Mutations in a minibinder directed against a hydrolase

Target hydrolase sequence: MTQLSNKGLISREGTVLVIIDVQEKLFPLIFEKEKVLNNILKMIQFAKIINMPIILTEQYPKGLGRTIPEIKEIIPEIKPVEKIEFSCFGSEKFRLLLRDLGAKTLIITGIETHICVAQTSLDGLSNGYRVCVISDATSSRNLEDKNVALERMRQSGIIVASTEMIIYELLRVAGTQEFKESLKLIK

Starting sequence of the 68-residue minibinder: MSPDPDRPLTRDEALAVGRAILRDRGVSDEAAARILNTALVNYLQLRESERNRSALERHIDAVLRRSR

Backbone model:
């Protein structure tokens, strides 16, 4: 069955980490913000270990501020894609960047789960991408909104994984140098 | 047949040119992959007509300065 191939293990080829809208005026309001931040930082450091491209987005930074310092400090070299659309796919720059990177699979983190994350993830499916949302690296101001969004995304065919799940899935095997470096993040 | 540094590069050309630039900077192949991926995320935000070798080199150099 051809649709089952979309539900198998995620491969590294064409996989991109997307960090959505983790900004100064939004982040302080987020349910479990410290846990979410820690897992986003783990995903960033893992992306560096396996050379996975990282895309950073900002919603209306004039009004909502820039990406929080804790993230910018470990990826100061990355230029955010600025948007006013809730879905990142509403941004032509974002769509063209994914195409030009050769992206096939999107690993989605960031805020808010029920707004920009959900809309980007659903649009990602509609645009032919395989989409994985990292449930412990995304959140909303309210737990109920996060839970409703994750359930809707899951029902739509978006892969829902935890940080540890996706790290192990992309590593595939124990005992490599990458595995040893990645273990430092998981503990 | 000298390469025009101002002609736009395709994605595959940018990968090859970028690896060569980093090699000339003395960057190991392992570190080069990470630096190039980061530079490409920024470089590919340019209009296609502006994605020349000079622009790629500037974005690579910017990442090298920030990654110290």
């Amino acid at each position: 069955m051809t649709q089952l191939s979309n539900k198998g293990l995620i491969s590294r080829e064409g996989t991109v980490l997307v960090i959505i809208d983790v900004q100064e005026k939004l982040f302080p309001l987020i349910f479990e913000k410290e846990k979410v931040l820690n897992n986003i930082l783990k995903m960033i450091q893992f992306a560096k270990i396996i050379n996975m491209p990282i895309i950073l987005t900002e919603q209306y930074p004039k009004g909502l501020g820039r990406t929080i310092p804790e993230i910018k400090e470990i990826i100061p070299e990355i230029k955010p894609v600025e948007k006013i659309e809730f879905s990142c796919f509403g941004s032509e720059k974002f769509r063209l960047l994914l195409r030009d990177l050769g992206a096939k699979t999107l690993i989605i983190t960031g805020i808010e789960t029920h707004i920009c994350v959900a809309q980007t993830s659903l649009d990602g499916l509609s645009n032919g991408y395989r989409v994985c949302v990292i449930s412990d690296a995304t959140s909303s101001r309210n737990l109920e909104d996060k839970n409703v969004a994750l359930e809707r995304m899951r029902q739509s065919g978006i892969i829902v994984a935890s940080t540890e799940m996706i790290i192990y899935e992309l590593l595939r095997v124990a005992g490599t140098q990458e595995f040893k470096e990645s273990l430092k993040l998981i503990k | 047949m000298s390469p025009d540094p101002d002609r736009p590069l395709t994605r595959d050309e940018a990968l090859a040119v970028g690896r060569a630039i980093l090699r000339d900077r003395g960057v190991s192949d392992e570190a080069a992959a990470r630096i190039l991926n980061t530079a490409l995320v920024n470089y590919l935000q340019l209009r296609e007509s502006e994605r020349n070798r000079s622009a790629l080199e500037r974005h690579i150099d910017a990442v090298l300065r920030r990654s110290r």

All structures and effects on binding described here were computational predictions rather than measurements.

The first mutant, p.Thr38Lys + p.Leu44Phe + p.Gln45Asp, was predicted to be a large regression from the starting design. In the binder's helix 2, Thr38 had rested against target Glu77, Leu44 had covered target Leu97, Asp100 and Leu101, and Gln45 had hydrogen-bonded to the backbone of target Lys79. The mutant could not be placed reliably on the target. Aspartate lacks glutamine's reach and hydrogen-bond donor, and phenylalanine may have been too bulky, but the effects were not separable.

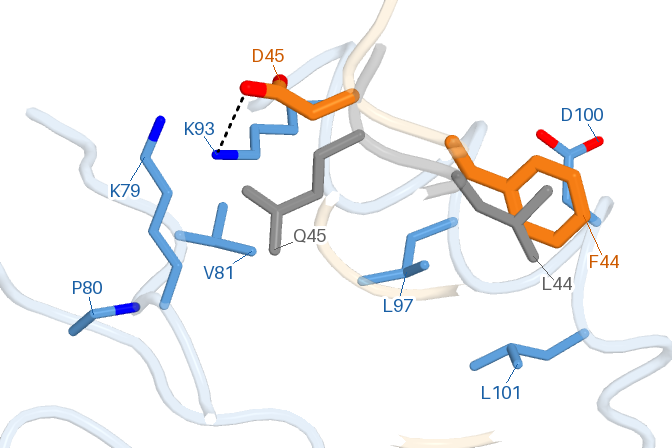
Binder mutations p.Gln45Asp and p.Leu44Phe, with old side chains in gray, new ones in orange, and target residues including Lys79, Leu97 and Leu101 in blue. Only one of the repeated predictions is pictured each time, with dashes for its possible hydrogen bonds; the discussion ignores those that don't recur across predictions.

The computed outcome of p.Glu30Met + p.Asn42His + p.Gln45Asn was a greatly destabilized complex. Binder Glu30 had only grazed target Asn51, whereas binder Asn42 had hydrogen-bonded to the target backbone at Glu77 and Lys79. No dependable binding mode remained. Backbone hydrogen bonds demand precise geometry, which a ring at position 42 or a shorter amide at 45 may have spoiled.

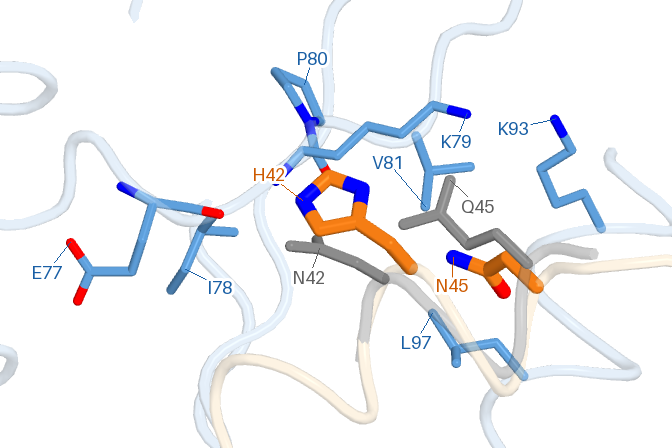
Binder mutations p.Gln45Asn and p.Asn42His, overlaid on the earlier pose near target Glu77, Lys79 and Lys93.

The predicted interaction between the target and the p.Arg51Tyr + p.Ser67Ala mutant suffered severely. Arg51, in a binder loop, had formed a salt bridge with target Asp100, while Ser67 in helix 3 had no persistent partner. The mutant's placement was uncertain. Loss of the charge pair seemed the likelier cause, although it was not tested alone.

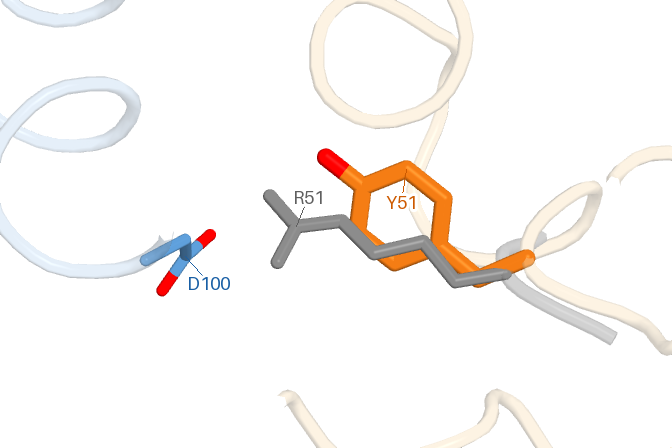
Binder mutation p.Arg51Tyr beside target Asp100.

In the prediction, p.Arg34Asn + p.Val41Gly + p.Glu48Gln seemed to hurt binding badly. Binder Arg34 had lain against target Lys48, and binder Val41 against target Leu101. Glu48, in the binder loop, had paired with target Arg99 while sitting near the like charge of target Asp100. No credible complex emerged. Glycine removes a nonpolar side chain and tends to weaken helices, which may have contributed.

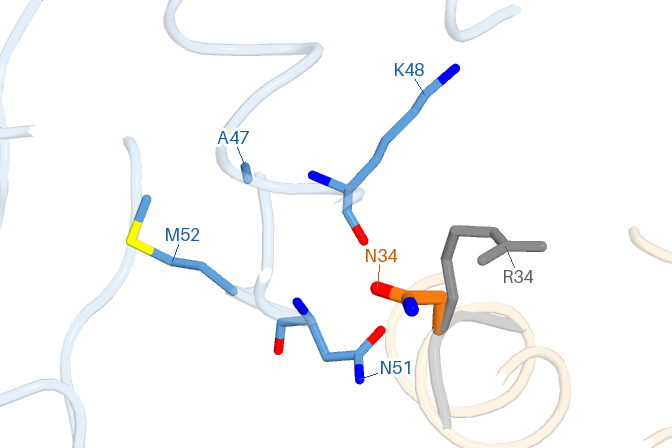
Binder mutation p.Arg34Asn, overlaid on the earlier pose near target Lys48 and Asn51.

Given p.Asn37Ile + p.Ala39Gln + p.Asn42Leu, the binder was expected to bind far worse. Its Asn37 had hydrogen-bonded to the backbone of target Asn51 and touched target Pro53, while its Ala39 had made no lasting contact. The mutant had no well-defined position, plausibly because hydrocarbon side chains could not replace the hydrogen bonds of either asparagine.

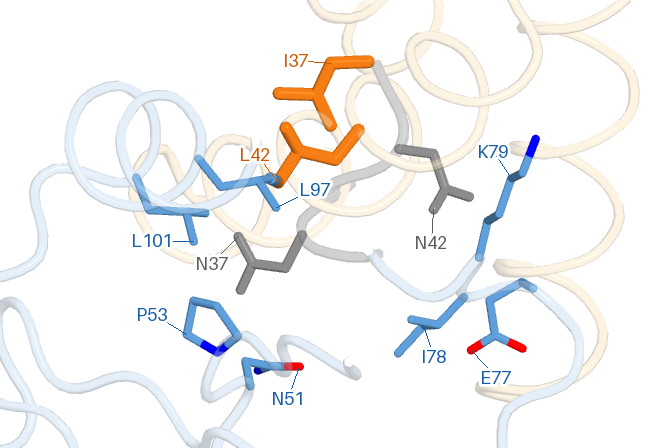
Binder mutations p.Asn42Leu and p.Asn37Ile with target Asn51, Pro53, Glu77 and Lys79.

Mutant p.Glu30Pro + p.Asn37Gln + p.Glu48Asp was a predicted regression from the running best, still the starting design. Binder Gln37 kept the contact with target Pro53 but hydrogen-bonded to the target backbone at Leu101 instead of Asn51, suggesting a shifted fit. Binder Pro30 and Asp48 made no consistent contacts, so the salt bridge to target Arg99 was gone.

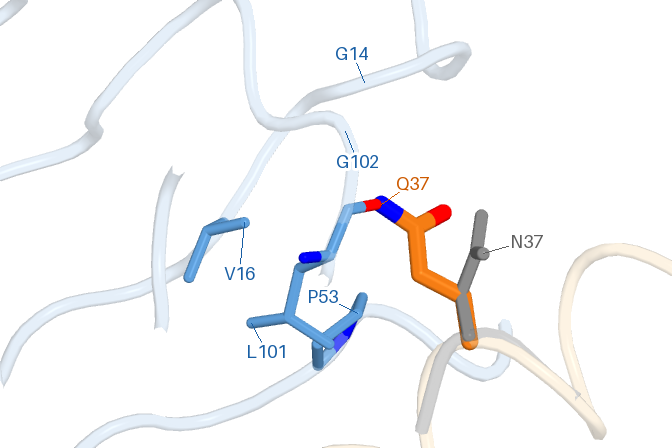
Binder mutation p.Asn37Gln near target Pro53, Leu101 and Gly102, with the old binder overlaid on the new pose.

The modelled outcome of p.Asn37Thr + p.Arg66Tyr was a more stable complex. Binder Thr37 gave up the backbone hydrogen bond and settled against target Asn51 and Pro53. In helix 3, Tyr66 lay against target Pro76 and Glu77, as arginine had. Binder Arg34 also gained contact with target Asn51, and binder Val41 with target Pro53 and Ile54. Compact threonine may have seated helix 2 better, and aromatic rings often pack well against proline, but neither mutation could be credited alone. Both were carried forward.

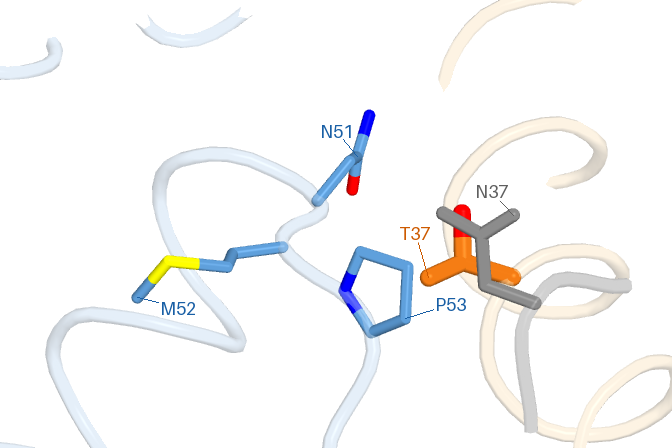
Binder mutation p.Asn37Thr with target Asn51, Met52 and Pro53.

The computed interaction between the target and the p.Arg34Trp + p.Thr37Ser + p.Asn42Tyr mutant suffered greatly relative to the new running best. Binder Arg34 and Thr37 had both met target Asn51, and binder Asn42 had held the backbone of the target's Glu77 to Lys79 loop. No trustworthy arrangement was found. The large rings may have crowded the interface, while serine lacked threonine's methyl group for packing.

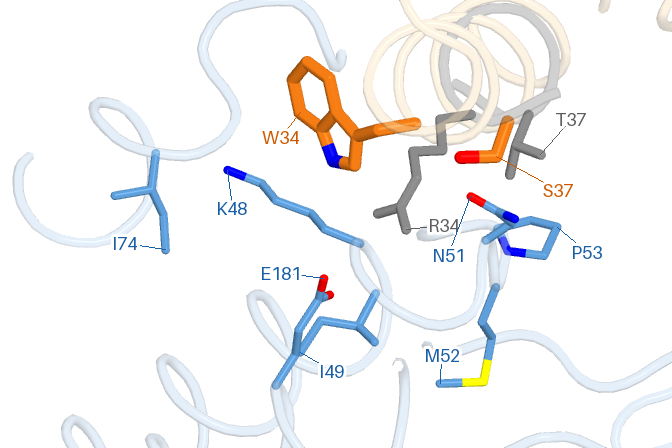
Binder mutations p.Arg34Trp and p.Thr37Ser with target Lys48, Ile49, Asn51 and Pro53.

As modelled, p.Val41Ser + p.Arg51Tyr + p.Arg68Trp appeared very harmful to binding. Binder Val41 had nestled among target Pro53, Ile54 and Leu101, and binder Arg51 had paired with target Asp100, whereas the binder's terminal Arg68 had no regular partner. The mutant did not dock convincingly. A hydroxyl on a nonpolar patch and a missing salt bridge were both plausible causes.

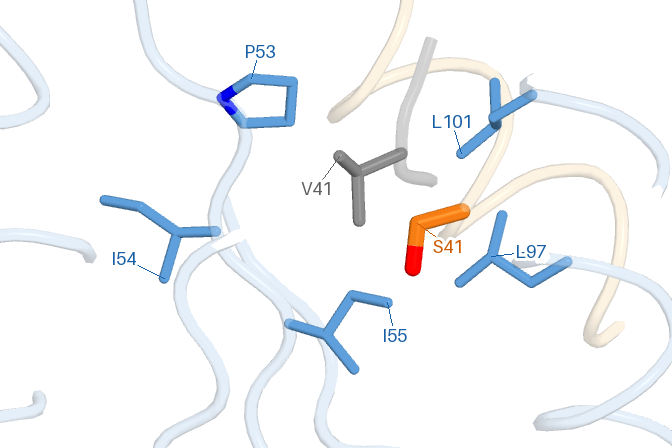
Binder mutation p.Val41Ser with target Pro53, Ile54, Leu97 and Leu101.

With p.Thr37Ile + p.Arg51Glu, the binder was predicted to bind much more weakly. Its Thr37 had fitted against target Asn51 and Pro53, where isoleucine may have been too large or too nonpolar. Glutamate at binder position 51 reversed the charge that had complemented target Asp100, probably turning attraction into repulsion. The new complex was too uncertain for contacts to be assigned.

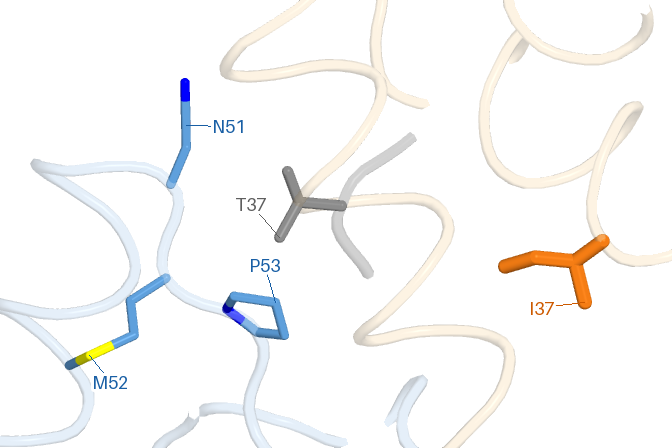
Binder mutation p.Thr37Ile, overlaid on the earlier pose near target Asn51, Met52 and Pro53.

Mutant p.Arg34Tyr + p.Asn42Tyr + p.Arg68Asp was computed to be a steep regression from the running best. It replaced the binder arginine that touched target Asn51 and the binder asparagine that bonded to target Glu77 and Lys79, along with the uninvolved terminal residue. No clear binding mode resulted. Histidine, leucine and tyrosine at position 42 had all accompanied large losses, suggesting a need for a small amide there.

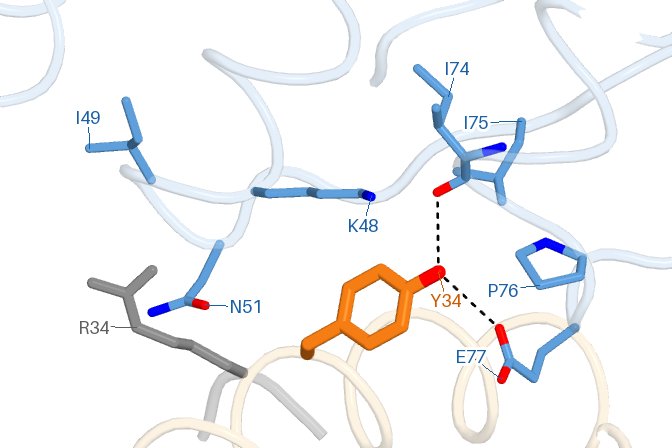
Binder mutation p.Arg34Tyr with target Lys48, Ile49, Asn51 and Ile74 to Glu77.

The predicted outcome of p.Arg34Pro + p.Gln45Asp was strong destabilization of the complex. Binder Arg34 had contacted target Asn51, and binder Gln45 had bonded to the backbone of target Lys79 while lying against target Lys93 and Leu97. The mutant's orientation was unresolved. Proline may have distorted helix 2, and aspartate was probably again a poor substitute for the longer, neutral glutamine.

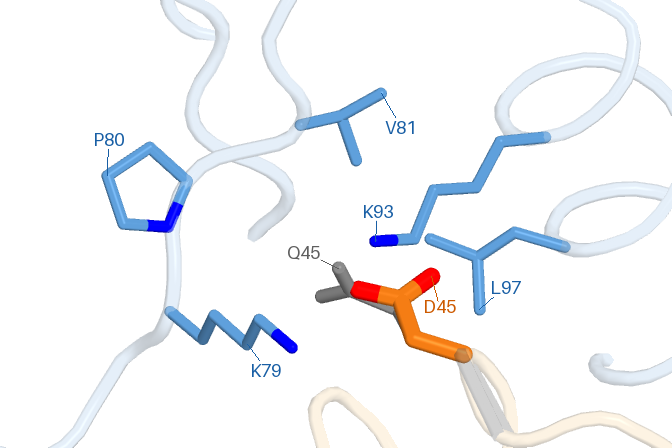
Binder mutation p.Gln45Asp, overlaid on the earlier pose near target Lys79, Lys93 and Leu97.

The modelled interaction between the target and the p.Arg34Lys + p.His59Tyr mutant benefited. Binder Lys34 kept the contact with target Asn51 and added hydrogen bonds to the backbone of target Lys48 and Ile49, where carbonyls near a helix end would plausibly suit an ammonium group. Tyr59 in helix 3 just brushed target Lys79, whereas histidine had made no sustained contact. Binder Thr37 gained a hydrogen bond to target Asn51 and binder Gln45 gained packing against target Lys79, although binder Val41 lost target Pro53 and Ile54. The lysine offered the more obvious explanation but was not isolated. Both mutations were retained.

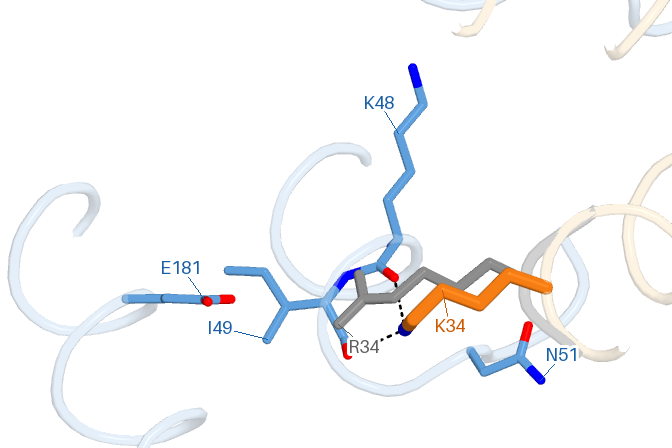
Binder mutation p.Arg34Lys with target Lys48, Ile49, Asn51 and Glu181.

By computation, p.Lys34Asn + p.Leu44Lys + p.Tyr59Phe seemed to impair binding severely. At binder position 34, asparagine was probably too short to keep lysine's bonds to the target backbone. Binder Leu44 had lain across target Asp100 and Leu101, and lysine may have suited that partly nonpolar surface poorly. Phenylalanine removed a hydroxyl from the binder residue near target Lys79. No reliable structure was obtained to distinguish these effects.

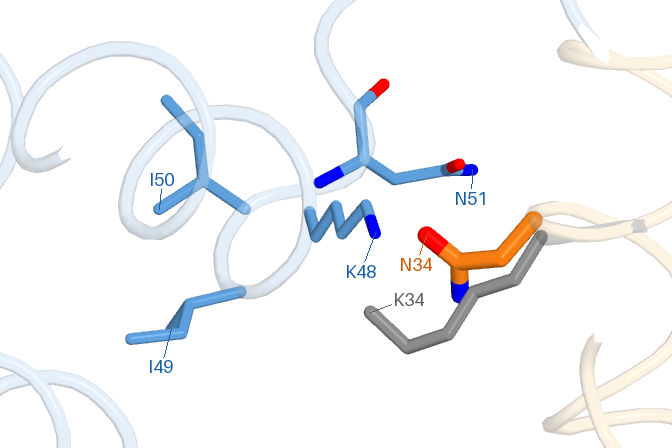
Binder mutation p.Lys34Asn, overlaid on the earlier pose near target Lys48 to Asn51.

Given p.Thr38Asn + p.Leu40Val + p.Val63Ala, the binder was expected to bind better. Its Thr38 had simply leaned on target Glu77, whereas Asn38 hydrogen-bonded to that residue and contacted target Ile78. Binder position 40 stayed out of regular contact, and Ala63 in helix 3 only skimmed target Glu77, against which valine had packed. Binder Lys34 gained a hydrogen bond to target Asn51 as binder Thr37 lost its own, and binder Val41 reached target Leu97. Binder Gln45 lost contact with target Val81, and binder Glu48 lost its salt bridge to target Arg99. The new amide bond to the target, perhaps given room by alanine, may have outweighed these losses. All three mutations were carried forward.

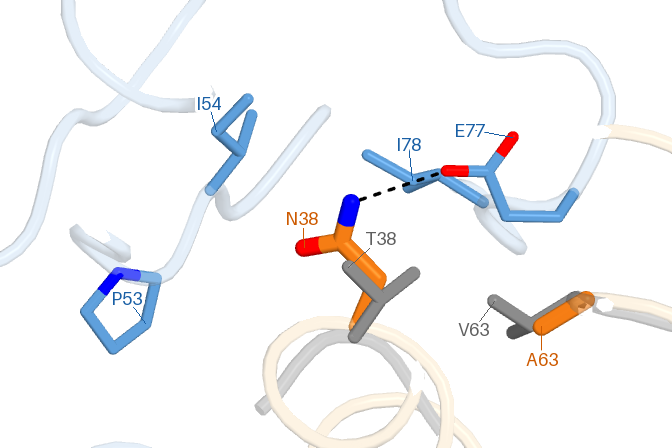
Binder mutations p.Thr38Asn and p.Val63Ala with target Pro53, Ile54, Glu77 and Ile78.

Mutant p.Thr37Ala + p.Ala63His was a predicted step back from the running best. Binder Ala37 still touched target Asn51 but no longer reached target Pro53, while binder His63 restored fuller contact with target Glu77. Either the lost packing on the proline or the added bulk beside the glutamate could have been responsible.

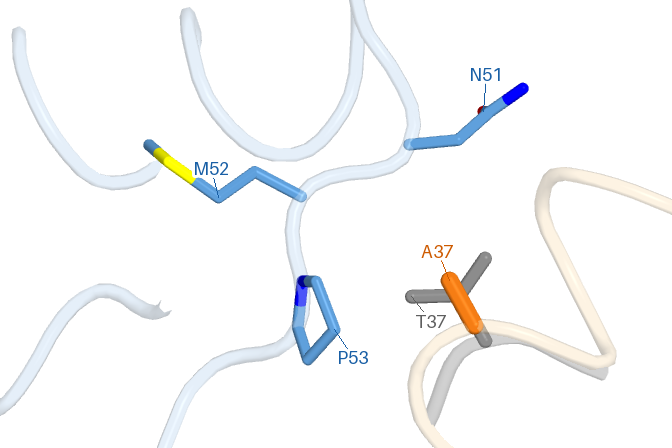
Binder mutation p.Thr37Ala with target Asn51, Met52 and Pro53.

The computed outcome of p.Asn38Ser + p.Leu44Arg was a far less stable complex. Binder Asn38 had engaged target Glu77 and Ile78, and binder Leu44 had covered target Asp100 and Leu101. The mutant could not be positioned with confidence. Serine may have fallen short of the glutamate, and arginine, like lysine, may have been a poor replacement for leucine despite the nearby negative charge.

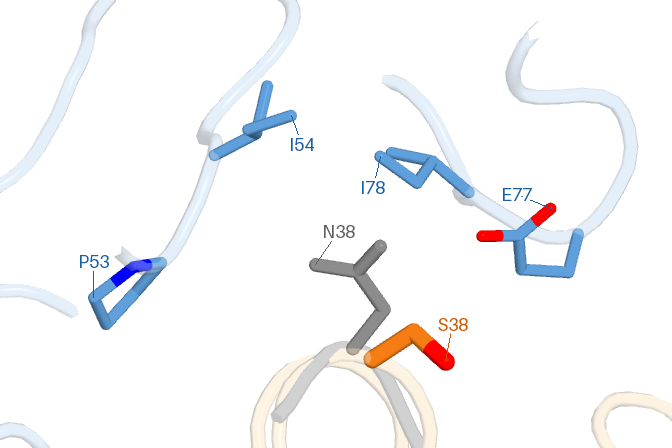
Binder mutation p.Asn38Ser, overlaid on the earlier pose near target Glu77 and Ile78.

The best design overall carried p.Arg34Lys + p.Asn37Thr + p.Thr38Asn + p.Leu40Val + p.His59Tyr + p.Val63Ala + p.Arg66Tyr. It was predicted to be far better than the starting design, with a confidently modelled interface.

Final sequence: MSPDPDRPLTRDEALAVGRAILRDRGVSDEAAAKILTNAVVNYLQLRESERNRSALERYIDAALRYSR

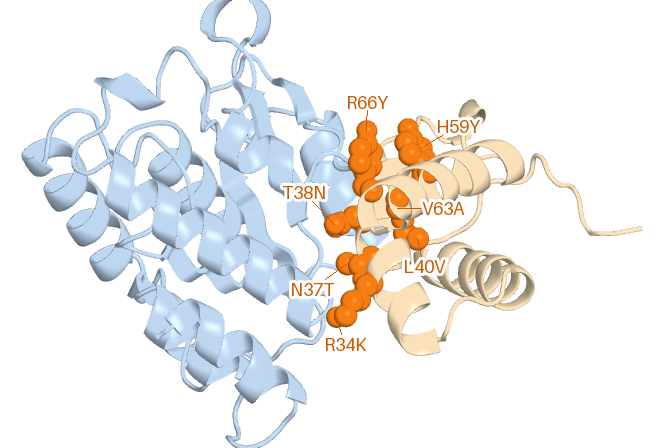
The whole final complex, with the target in pale blue, the binder in pale orange and the side chains that differ from the start as orange spheres.

Because mutations always came in groups, the preferences at single positions remained inferences. The predictions favored a helix 2 that offered hydrogen bonds to the target's backbone: from binder Lys34 to target Lys48 and Ile49, from binder Asn42 to target Glu77 and Lys79, and from binder Gln45 to target Lys79. They also favored a compact threonine at 37 against target Asn51 and Pro53, an asparagine at 38 for target Glu77, and the aliphatic Val41 and Leu44 over the target patch of Pro53, Leu97 and Leu101. Outside that helix, the preferred binder had a positive Arg51 opposite target Asp100, a small residue at 63, Tyr66 against target Pro76 and Glu77, and Tyr59, which hydrogen-bonded to target Lys79 in the final model.

The predictions disfavored combinations that replaced binder Asn42 or Arg51, shortened Gln45, put glycine or serine at 41, or placed a charged or aromatic residue at 44. The same held for asparagine, proline or an aromatic ring at 34, lysine or serine at 38, and isoleucine, glutamine, serine or alanine at 37.